Substitutions in a minibinder against an Afifella F5/8 type C domain-containing protein

The starting design is a 64-residue minibinder that sets the edges of a three-stranded sheet against an F5/8 type C domain-containing protein from Afifella. All structures and binding effects described here are computed, and none has been tested experimentally.

Target sequence: MALNGAALTLLGGRRGPTVPAYKYYRIRCLSFSANYWWRVREFELYPESGLAGTKLIGTASASSQKSTSEIPARAVDGNLETYWGARTSRAANVDQWFQITLPKAAIVLSARFSVYSGPGHHANLIAWEGSEDGINWIVLDEQPGTSTNRAWVNFERR

Starting binder sequence: MEVEYTYFKQYQYDPNYRDPDGYYDREYYVLERRSRDSDGILYSNRVLKSTDLSEVEAKYRELQ

Structure prediction before any mutation:
């Protein structure tokens, strides 16, 4: 298993004999280093462990968007110079997530997102989640963030 | 099985909606059931999503 992170509430473990396919996959910010807008340069889903195989393509959506230029599509366009930005900072109990909806359910075994970060402006803990209906979610992995701009946070499915 | 309920703000993009600050997203309140099964797997289930905070607060209190 290539899973190297520790989750606060999810212990590492092997899934049963089948791995569920989901139509919806998202990253959800669980904590931030500062009261600032979360931004994501790219979010990518891979059918095989270790970011292997051909990246899966779907429709991007998010909890909000800061502007008409920082729209969800900017984080699935293959361009690390563009990004999606959340409308508001994480103050006052605001949920922040970025989602890819696949055209049909698929098994996704790894994922990553590219960090947008200035000094003190990054997610500290991120959940990678899957869902069959976009309403009911299961945590697939949790990973710490990084302050290194353009670096990647990698997820492996447990 | 551990279960808890919480609620928070969420925005949903709507190109036909413009709030007083000029944003194109509509503010919602979401009540969520969070649980962990015997294997430690975490789940999040949406119970209610509404633009009316009082409606969400009433449902939250009902579920306590």

The binder's first strand makes backbone hydrogen bonds to the target loop residues Ser63, Asn93 and Asp95, and its third strand pairs with target residues Ile135 to Val139. Binder Asp19 and Asp25 form salt bridges with target Arg87, as binder Glu32 does with target Arg28. Each variant alters the binder and is compared with its parent, the best design up to that point.

1. Tyrosine 7 to histidine changes a first-strand residue that only grazes target Asn93. Predicted affinity comes out about even with the parent's, and the parent stays. The His7 backbone hydrogen-bonds to Asn93, but binder Gln10 leaves target Trp97 and binder Asp25 loses its salt bridge, so gain and loss may cancel.

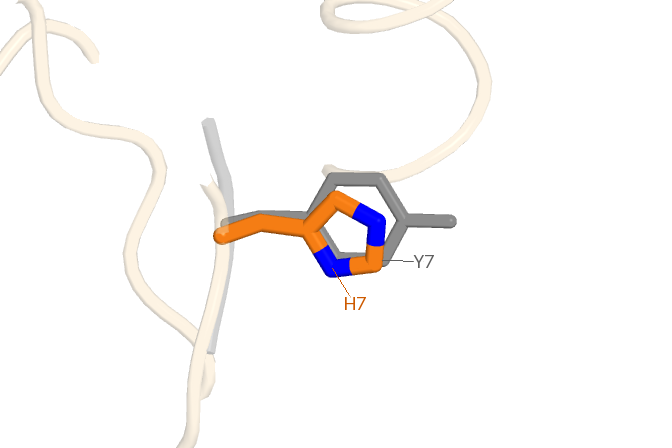
Tyrosine 7 to histidine, with no target residue near enough to draw; close-ups show old side chains gray, new ones orange and target residues blue. In every panel, a dashed line is a polar contact in that particular model; the text goes by what most predictions agree on, which may be fewer bonds.

2. Glutamine 10 to glycine, aspartate 25 to glutamate and serine 44 to glycine come together. The original residues contact target Trp97, Arg87 and the Trp137 backbone, respectively. The variant is predicted to bind worse and is dropped. It has no reliable pose. Two flexible glycines could loosen the contacting strands, though no substitution is isolated.

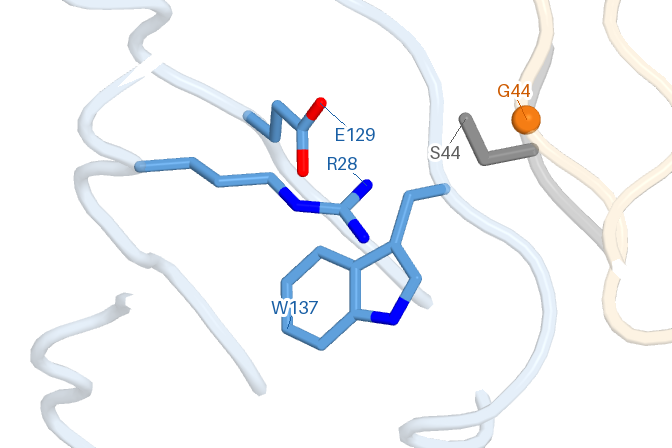
Serine 44 to glycine, with target Arg28, Glu129 and Trp137.

3. Tyrosine 43 to arginine replaces a third-strand ring resting on target Ile138. The change leaves modeled binding essentially unaltered and is not kept. Arg43 also rests on Ile138, presumably through its hydrocarbon stem, while binder Gln10 loses target Trp97. A ring appears unnecessary here.

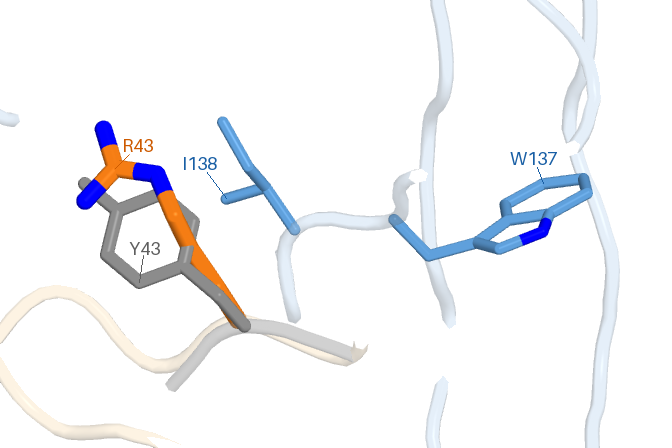
Tyrosine 43 to arginine, with target Trp137 and Ile138.

4. Arginine 36 to histidine alters a second-strand residue with no persistent target contact. In silico, affinity declines, and the parent is retained. The variant cannot be placed with confidence, and the contacts offer no explanation.

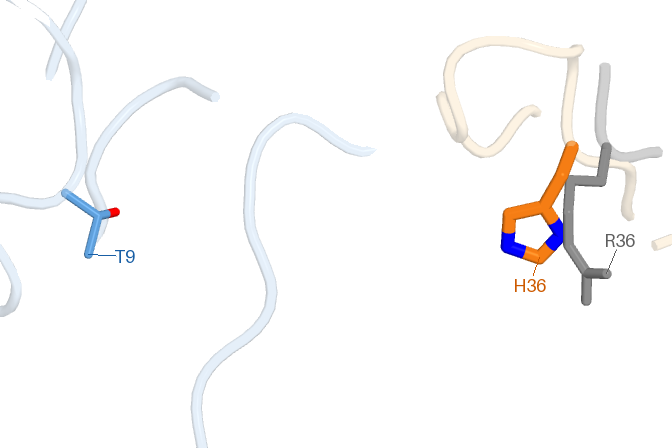
Arginine 36 to histidine, with target Thr9.

5. Serine 44 to leucine changes a third-strand residue that pairs with target Trp137 through backbone alone. Predicted affinity increases greatly, and this variant becomes the parent. Leu44 keeps the pairing and adds packing against target Trp137 and Val139, probably covering a hydrophobic patch that serine is too small and polar to fill. Elsewhere, binder Arg46 shifts its backbone bond from target Ile135 to Asn136, and first-strand contacts with target Ser63 and Trp97 lapse.

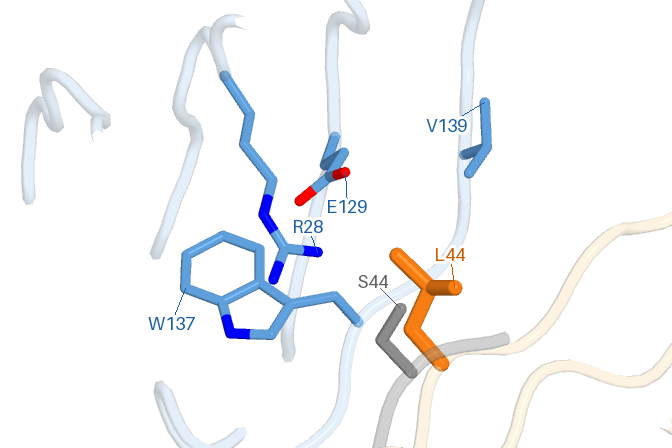
Serine 44 to leucine, with target Arg28, Glu129, Trp137 and Val139.

6. Aspartate 19 to tyrosine, tyrosine 43 to methionine and leucine 44 to tryptophan replace a salt-bridge partner of target Arg87 and two residues lying along target Trp137 to Val139. Computed affinity comes out far behind, and the variant is discarded. No dependable pose emerges. Tryptophan may be too bulky for leucine's place, but the other substitutions could contribute.

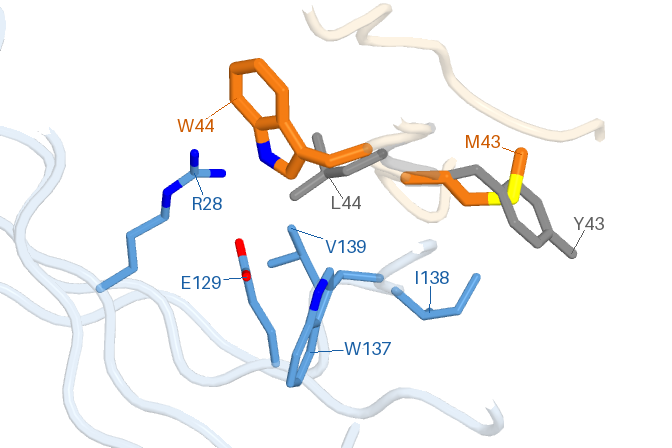
Leucine 44 to tryptophan and tyrosine 43 to methionine, with target Trp137, Ile138 and Val139.

7. Aspartate 25 to arginine reverses the charge of a second-strand residue whose backbone, in this parent, hydrogen-bonds to target Arg87. The variant is expected to bind much as before and is not adopted. Arg25 merely brushes target Arg87 and Thr88, binder Asp19 loses its salt bridge, and binder Tyr11 leaves target Ser64. A new bridge from binder Arg34 to target Glu142 may compensate.

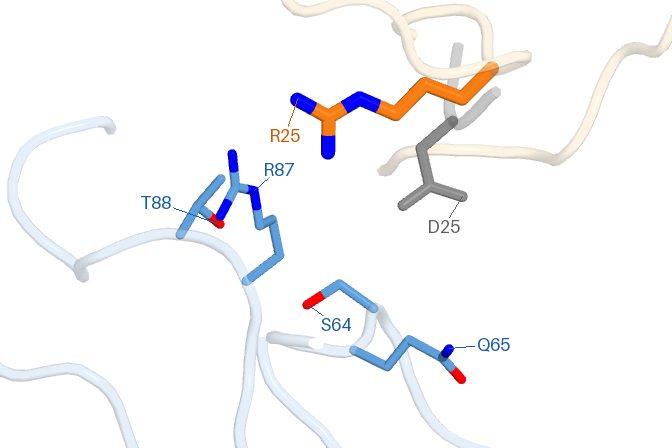
Aspartate 25 to arginine, with target Ser64, Gln65, Arg87 and Thr88.

8. Aspartate 39 to methionine changes a loop residue without a lasting target contact. The swap does not appreciably alter predicted binding, and the parent stands. Met39 finds no steady partner either, consistent with a position outside the interface.

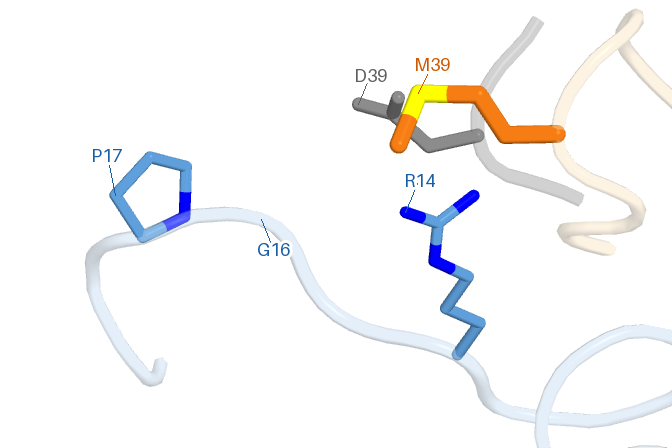
Aspartate 39 to methionine, with target Arg14, Gly16 and Pro17.

9. Phenylalanine 8 to asparagine, lysine 9 to arginine and tyrosine 23 to lysine are combined. Phe8 lies against target Asn93 and Asp95, and Lys9 pairs with their backbones while touching target Val94. Tyr23 contacts target Lys66 and Arg87. Modeled affinity declines sharply, and the variant is rejected. Arg9 preserves the lysine's contacts, but Asn8 loses Asp95 and Lys23 loses Lys66, while several contacts rearrange elsewhere. Removing two rings and placing a positive charge beside Arg87 are plausible costs that cannot be separated here.

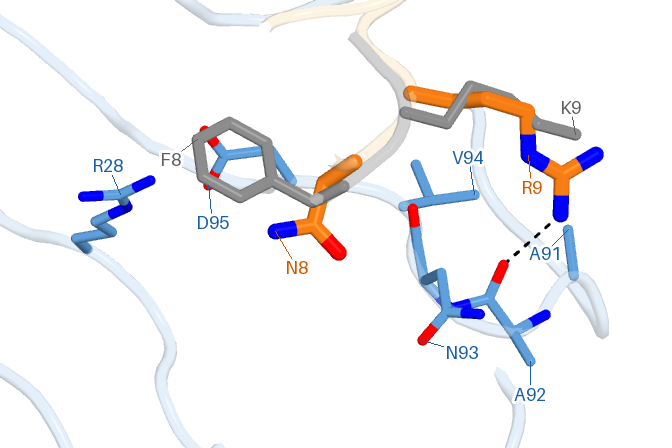
Lysine 9 to arginine and phenylalanine 8 to asparagine, with target Asn93, Val94 and Asp95.

10. Aspartate 39 to glutamine revisits the loop position that has no regular target partner. Predicted affinity is roughly maintained, and the parent is unchanged. Gln39 only skims target Arg15. With methionine also neutral, this position seems to matter little.

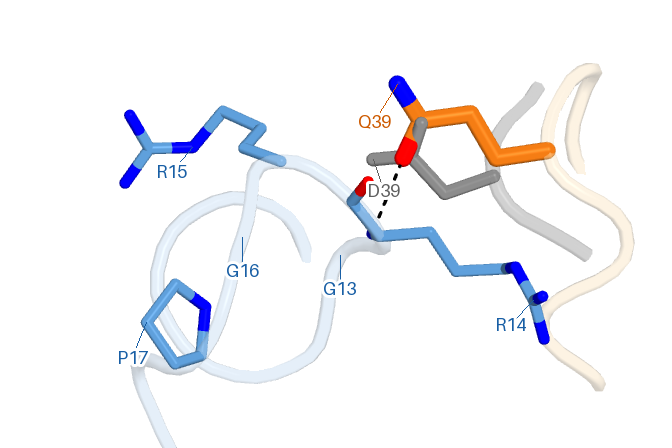
Aspartate 39 to glutamine, with target residues Gly13 to Pro17.

11. Phenylalanine 8 to serine removes the ring lying against target Asn93 and Asp95. Computed affinity comes out behind the parent's, and Phe8 stays. Ser8 scarcely reaches either residue, and binder Arg46 loses its bond to target Asn136. New contacts from binder Gln10 and Tyr11 apparently cannot replace the ring's broad surface, a reading that also fits Asn8 in variant 9.

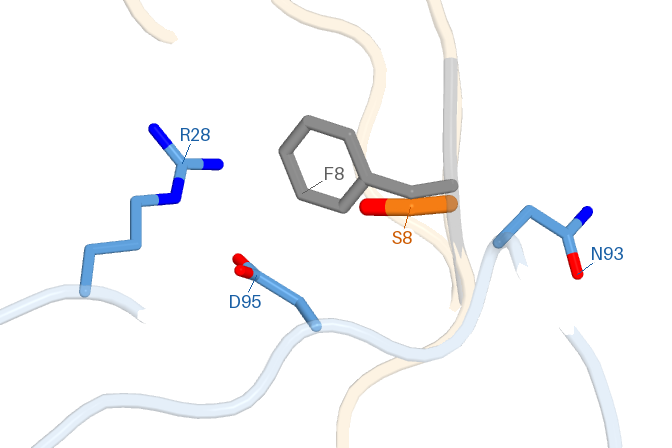
Phenylalanine 8 to serine, with target Arg28, Asn93 and Asp95.

12. Lysine 9 to glutamine, leucine 44 to serine and valine 56 to isoleucine are made together. Lys9 engages target Asn93 to Asp95, Leu44 covers target Trp137 and Val139, and Val56 sits in the binder's helix without steady target contact. The variant is predicted to bind far worse and is set aside. Its placement is uncertain. Undoing the gain of variant 5 is a likely cause, though Gln9 and Ile56 may add to the loss.

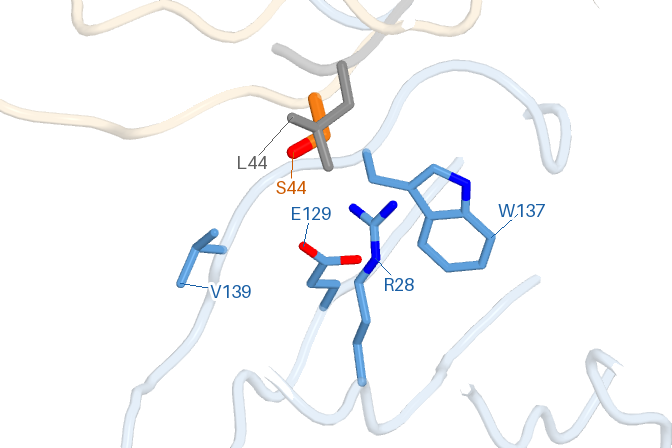
Leucine 44 to serine, with target Arg28, Glu129, Trp137 and Val139.

13. Tyrosine 11 to leucine replaces a first-strand ring that touches target Ser64, Arg87, Thr88 and Val94. The change boosts predicted binding and is carried forward. Leu11 packs only against Ser64, while binder Gln10 gains contact with target Asp95. The contacts alone do not explain the gain, but a smaller side chain may let the strand settle more comfortably among the target loops.

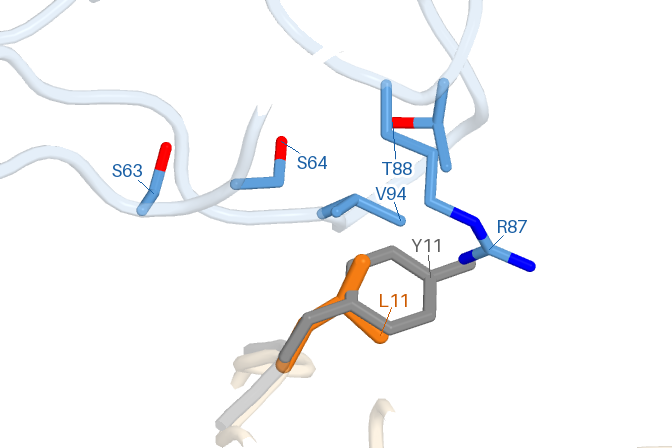
Tyrosine 11 to leucine, with target Ser63, Ser64, Arg87, Thr88 and Val94.

14. Aspartate 25 to serine, leucine 42 to aspartate and leucine 44 to lysine affect a salt bridge to target Arg87 and two leucines that pair and pack with target Trp137 and Val139. In silico, affinity falls far below the parent's, and the variant is dropped. The model settles on no trustworthy pose. Charges against this hydrophobic patch are probably costly, although the three effects are confounded.

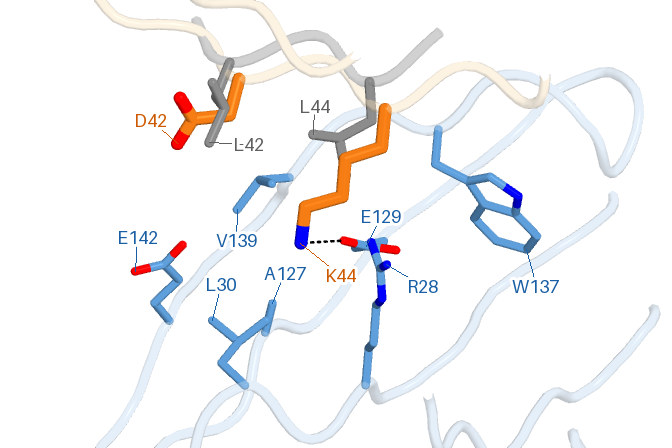
Leucine 44 to lysine and leucine 42 to aspartate, with target Arg28, Glu129, Trp137, Val139 and Glu142.

15. Tyrosine 7 to histidine, leucine 42 to threonine and tyrosine 43 to arginine come together. The original residues contact target Asn93, Val139 and Ile138, respectively. Predicted affinity increases, and all three enter the parent. His7 has no steady contact, Thr42 and Arg43 preserve their predecessors' contacts, and binder Asp21 gains a salt bridge to target Arg87. Threonine favors strands and may steady the pairing. However, it is never tested alone, and His7 and Arg43 were each neutral only in the starting design, so credit belongs to the combination.

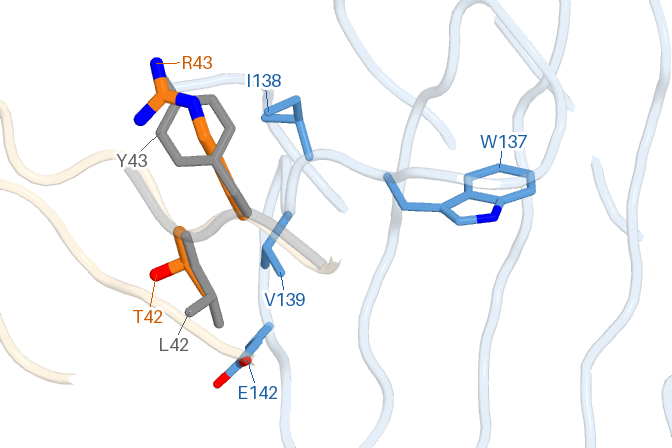
Leucine 42 to threonine and tyrosine 43 to arginine, with target Trp137, Ile138, Val139 and Glu142.

16. Lysine 9 to proline alters the residue that pairs with the backbones of target Asn93 and Asp95 and touches Val94. Modeled affinity comes out behind, and Lys9 is retained. Pro9 keeps the Asp95 bond but only packs against Asn93 and Val94, and binder Asp21 loses its salt bridge. Proline has no amide hydrogen to donate, which probably accounts for the missing Asn93 bond.

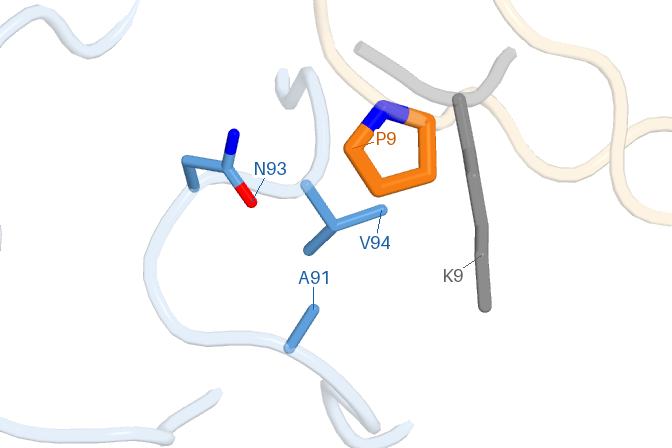
Lysine 9 to proline, with target Ala91, Asn93 and Val94.

17. Lysine 9 to phenylalanine puts a ring at the same position, against target Asn93 to Asp95. The variant is predicted to bind far worse and is discarded. Phe9 keeps both backbone bonds and the Val94 contact, yet the binder's pose shifts. The side chain thus appears to matter as well as the backbone, although the contacts do not reveal why lysine is preferred.

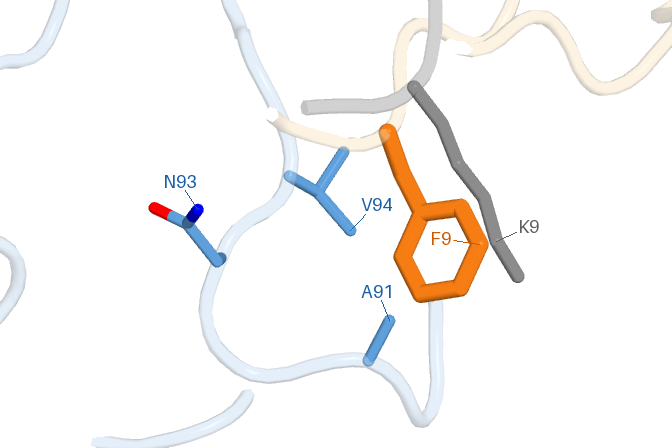
Lysine 9 to phenylalanine, with target Ala91, Asn93 and Val94.

18. Aspartate 19 to serine, glutamate 27 to tryptophan and arginine 36 to tyrosine change one salt-bridge partner of target Arg87 and two second-strand residues lacking steady contacts. Together they impair predicted binding, and the parent stays. Trp27 packs against target Thr88 and Val94, but Ser19 and Tyr36 have no regular partner, and binder Asp21 also loses Arg87. The lost bridges may outweigh the new packing, and replacing Arg36 was unfavorable in variant 4 too.

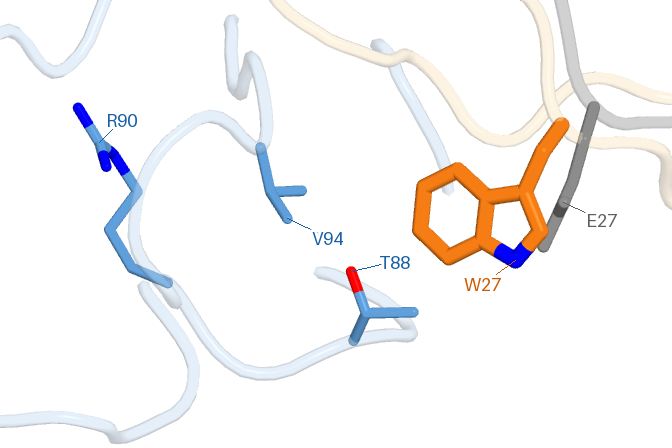
Glutamate 27 to tryptophan, with target Thr88, Arg90 and Val94.

19. Lysine 9 to isoleucine, tyrosine 23 to aspartate and arginine 46 to isoleucine replace residues contacting target Asn93 to Asp95, Arg87, and Ile135 and Asn136, respectively. Computed affinity declines steeply, and the variant is rejected. No convincing pose is found. Losing Lys9 is a plausible cause given variants 16 and 17, but it is not isolated here.

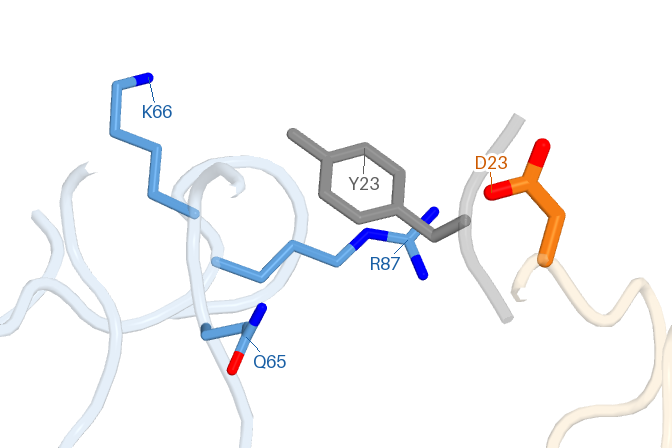
Tyrosine 23 to aspartate, with the variant overlaid on the parent's pose beside target Gln65, Lys66 and Arg87.

The best design overall is variant 15, which carries His7, Leu11, Thr42, Arg43 and Leu44. Its interface is modeled with confidence, and its predicted binding is far better than that of the starting design.

Final binder sequence: MEVEYTHFKQLQYDPNYRDPDGYYDREYYVLERRSRDSDGITRLNRVLKSTDLSEVEAKYRELQ

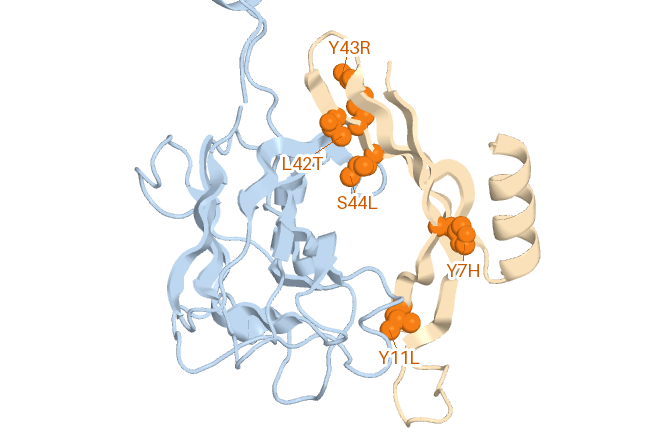
The final complex, with the target pale blue, the binder pale orange and side chains that differ from the start as orange spheres.

Against this target, the predictions favor backbone pairing at two sites, each supported by well-fitted side chains. Along target Ile135 to Val139, binder position 44 does best with leucine, which covers Trp137 and Val139, and every variant placing a small, charged or much larger residue there fares worse, though always alongside other changes. Position 42 accepts threonine or leucine, and position 43 accepts arginine or tyrosine over target Ile138. At the target loop from Asn93 to Asp95, the models favor a ring at binder position 8 and lysine at 9, with leucine preferred to tyrosine at 11 beside target Ser64 and Val94.

Charge pairs complete the modeled interface: binder Asp19, Asp21 and Asp25 meet target Arg87, binder Glu32 meets target Arg28, and binder Arg34 meets target Glu142. The Arg87 bridges are not all essential, since reversing the charge at position 25 is tolerated. The predictions argue against shrinking Phe8, placing proline or phenylalanine at position 9, adding charge at 42 and 44, and replacing Arg36 despite its lack of steady contacts.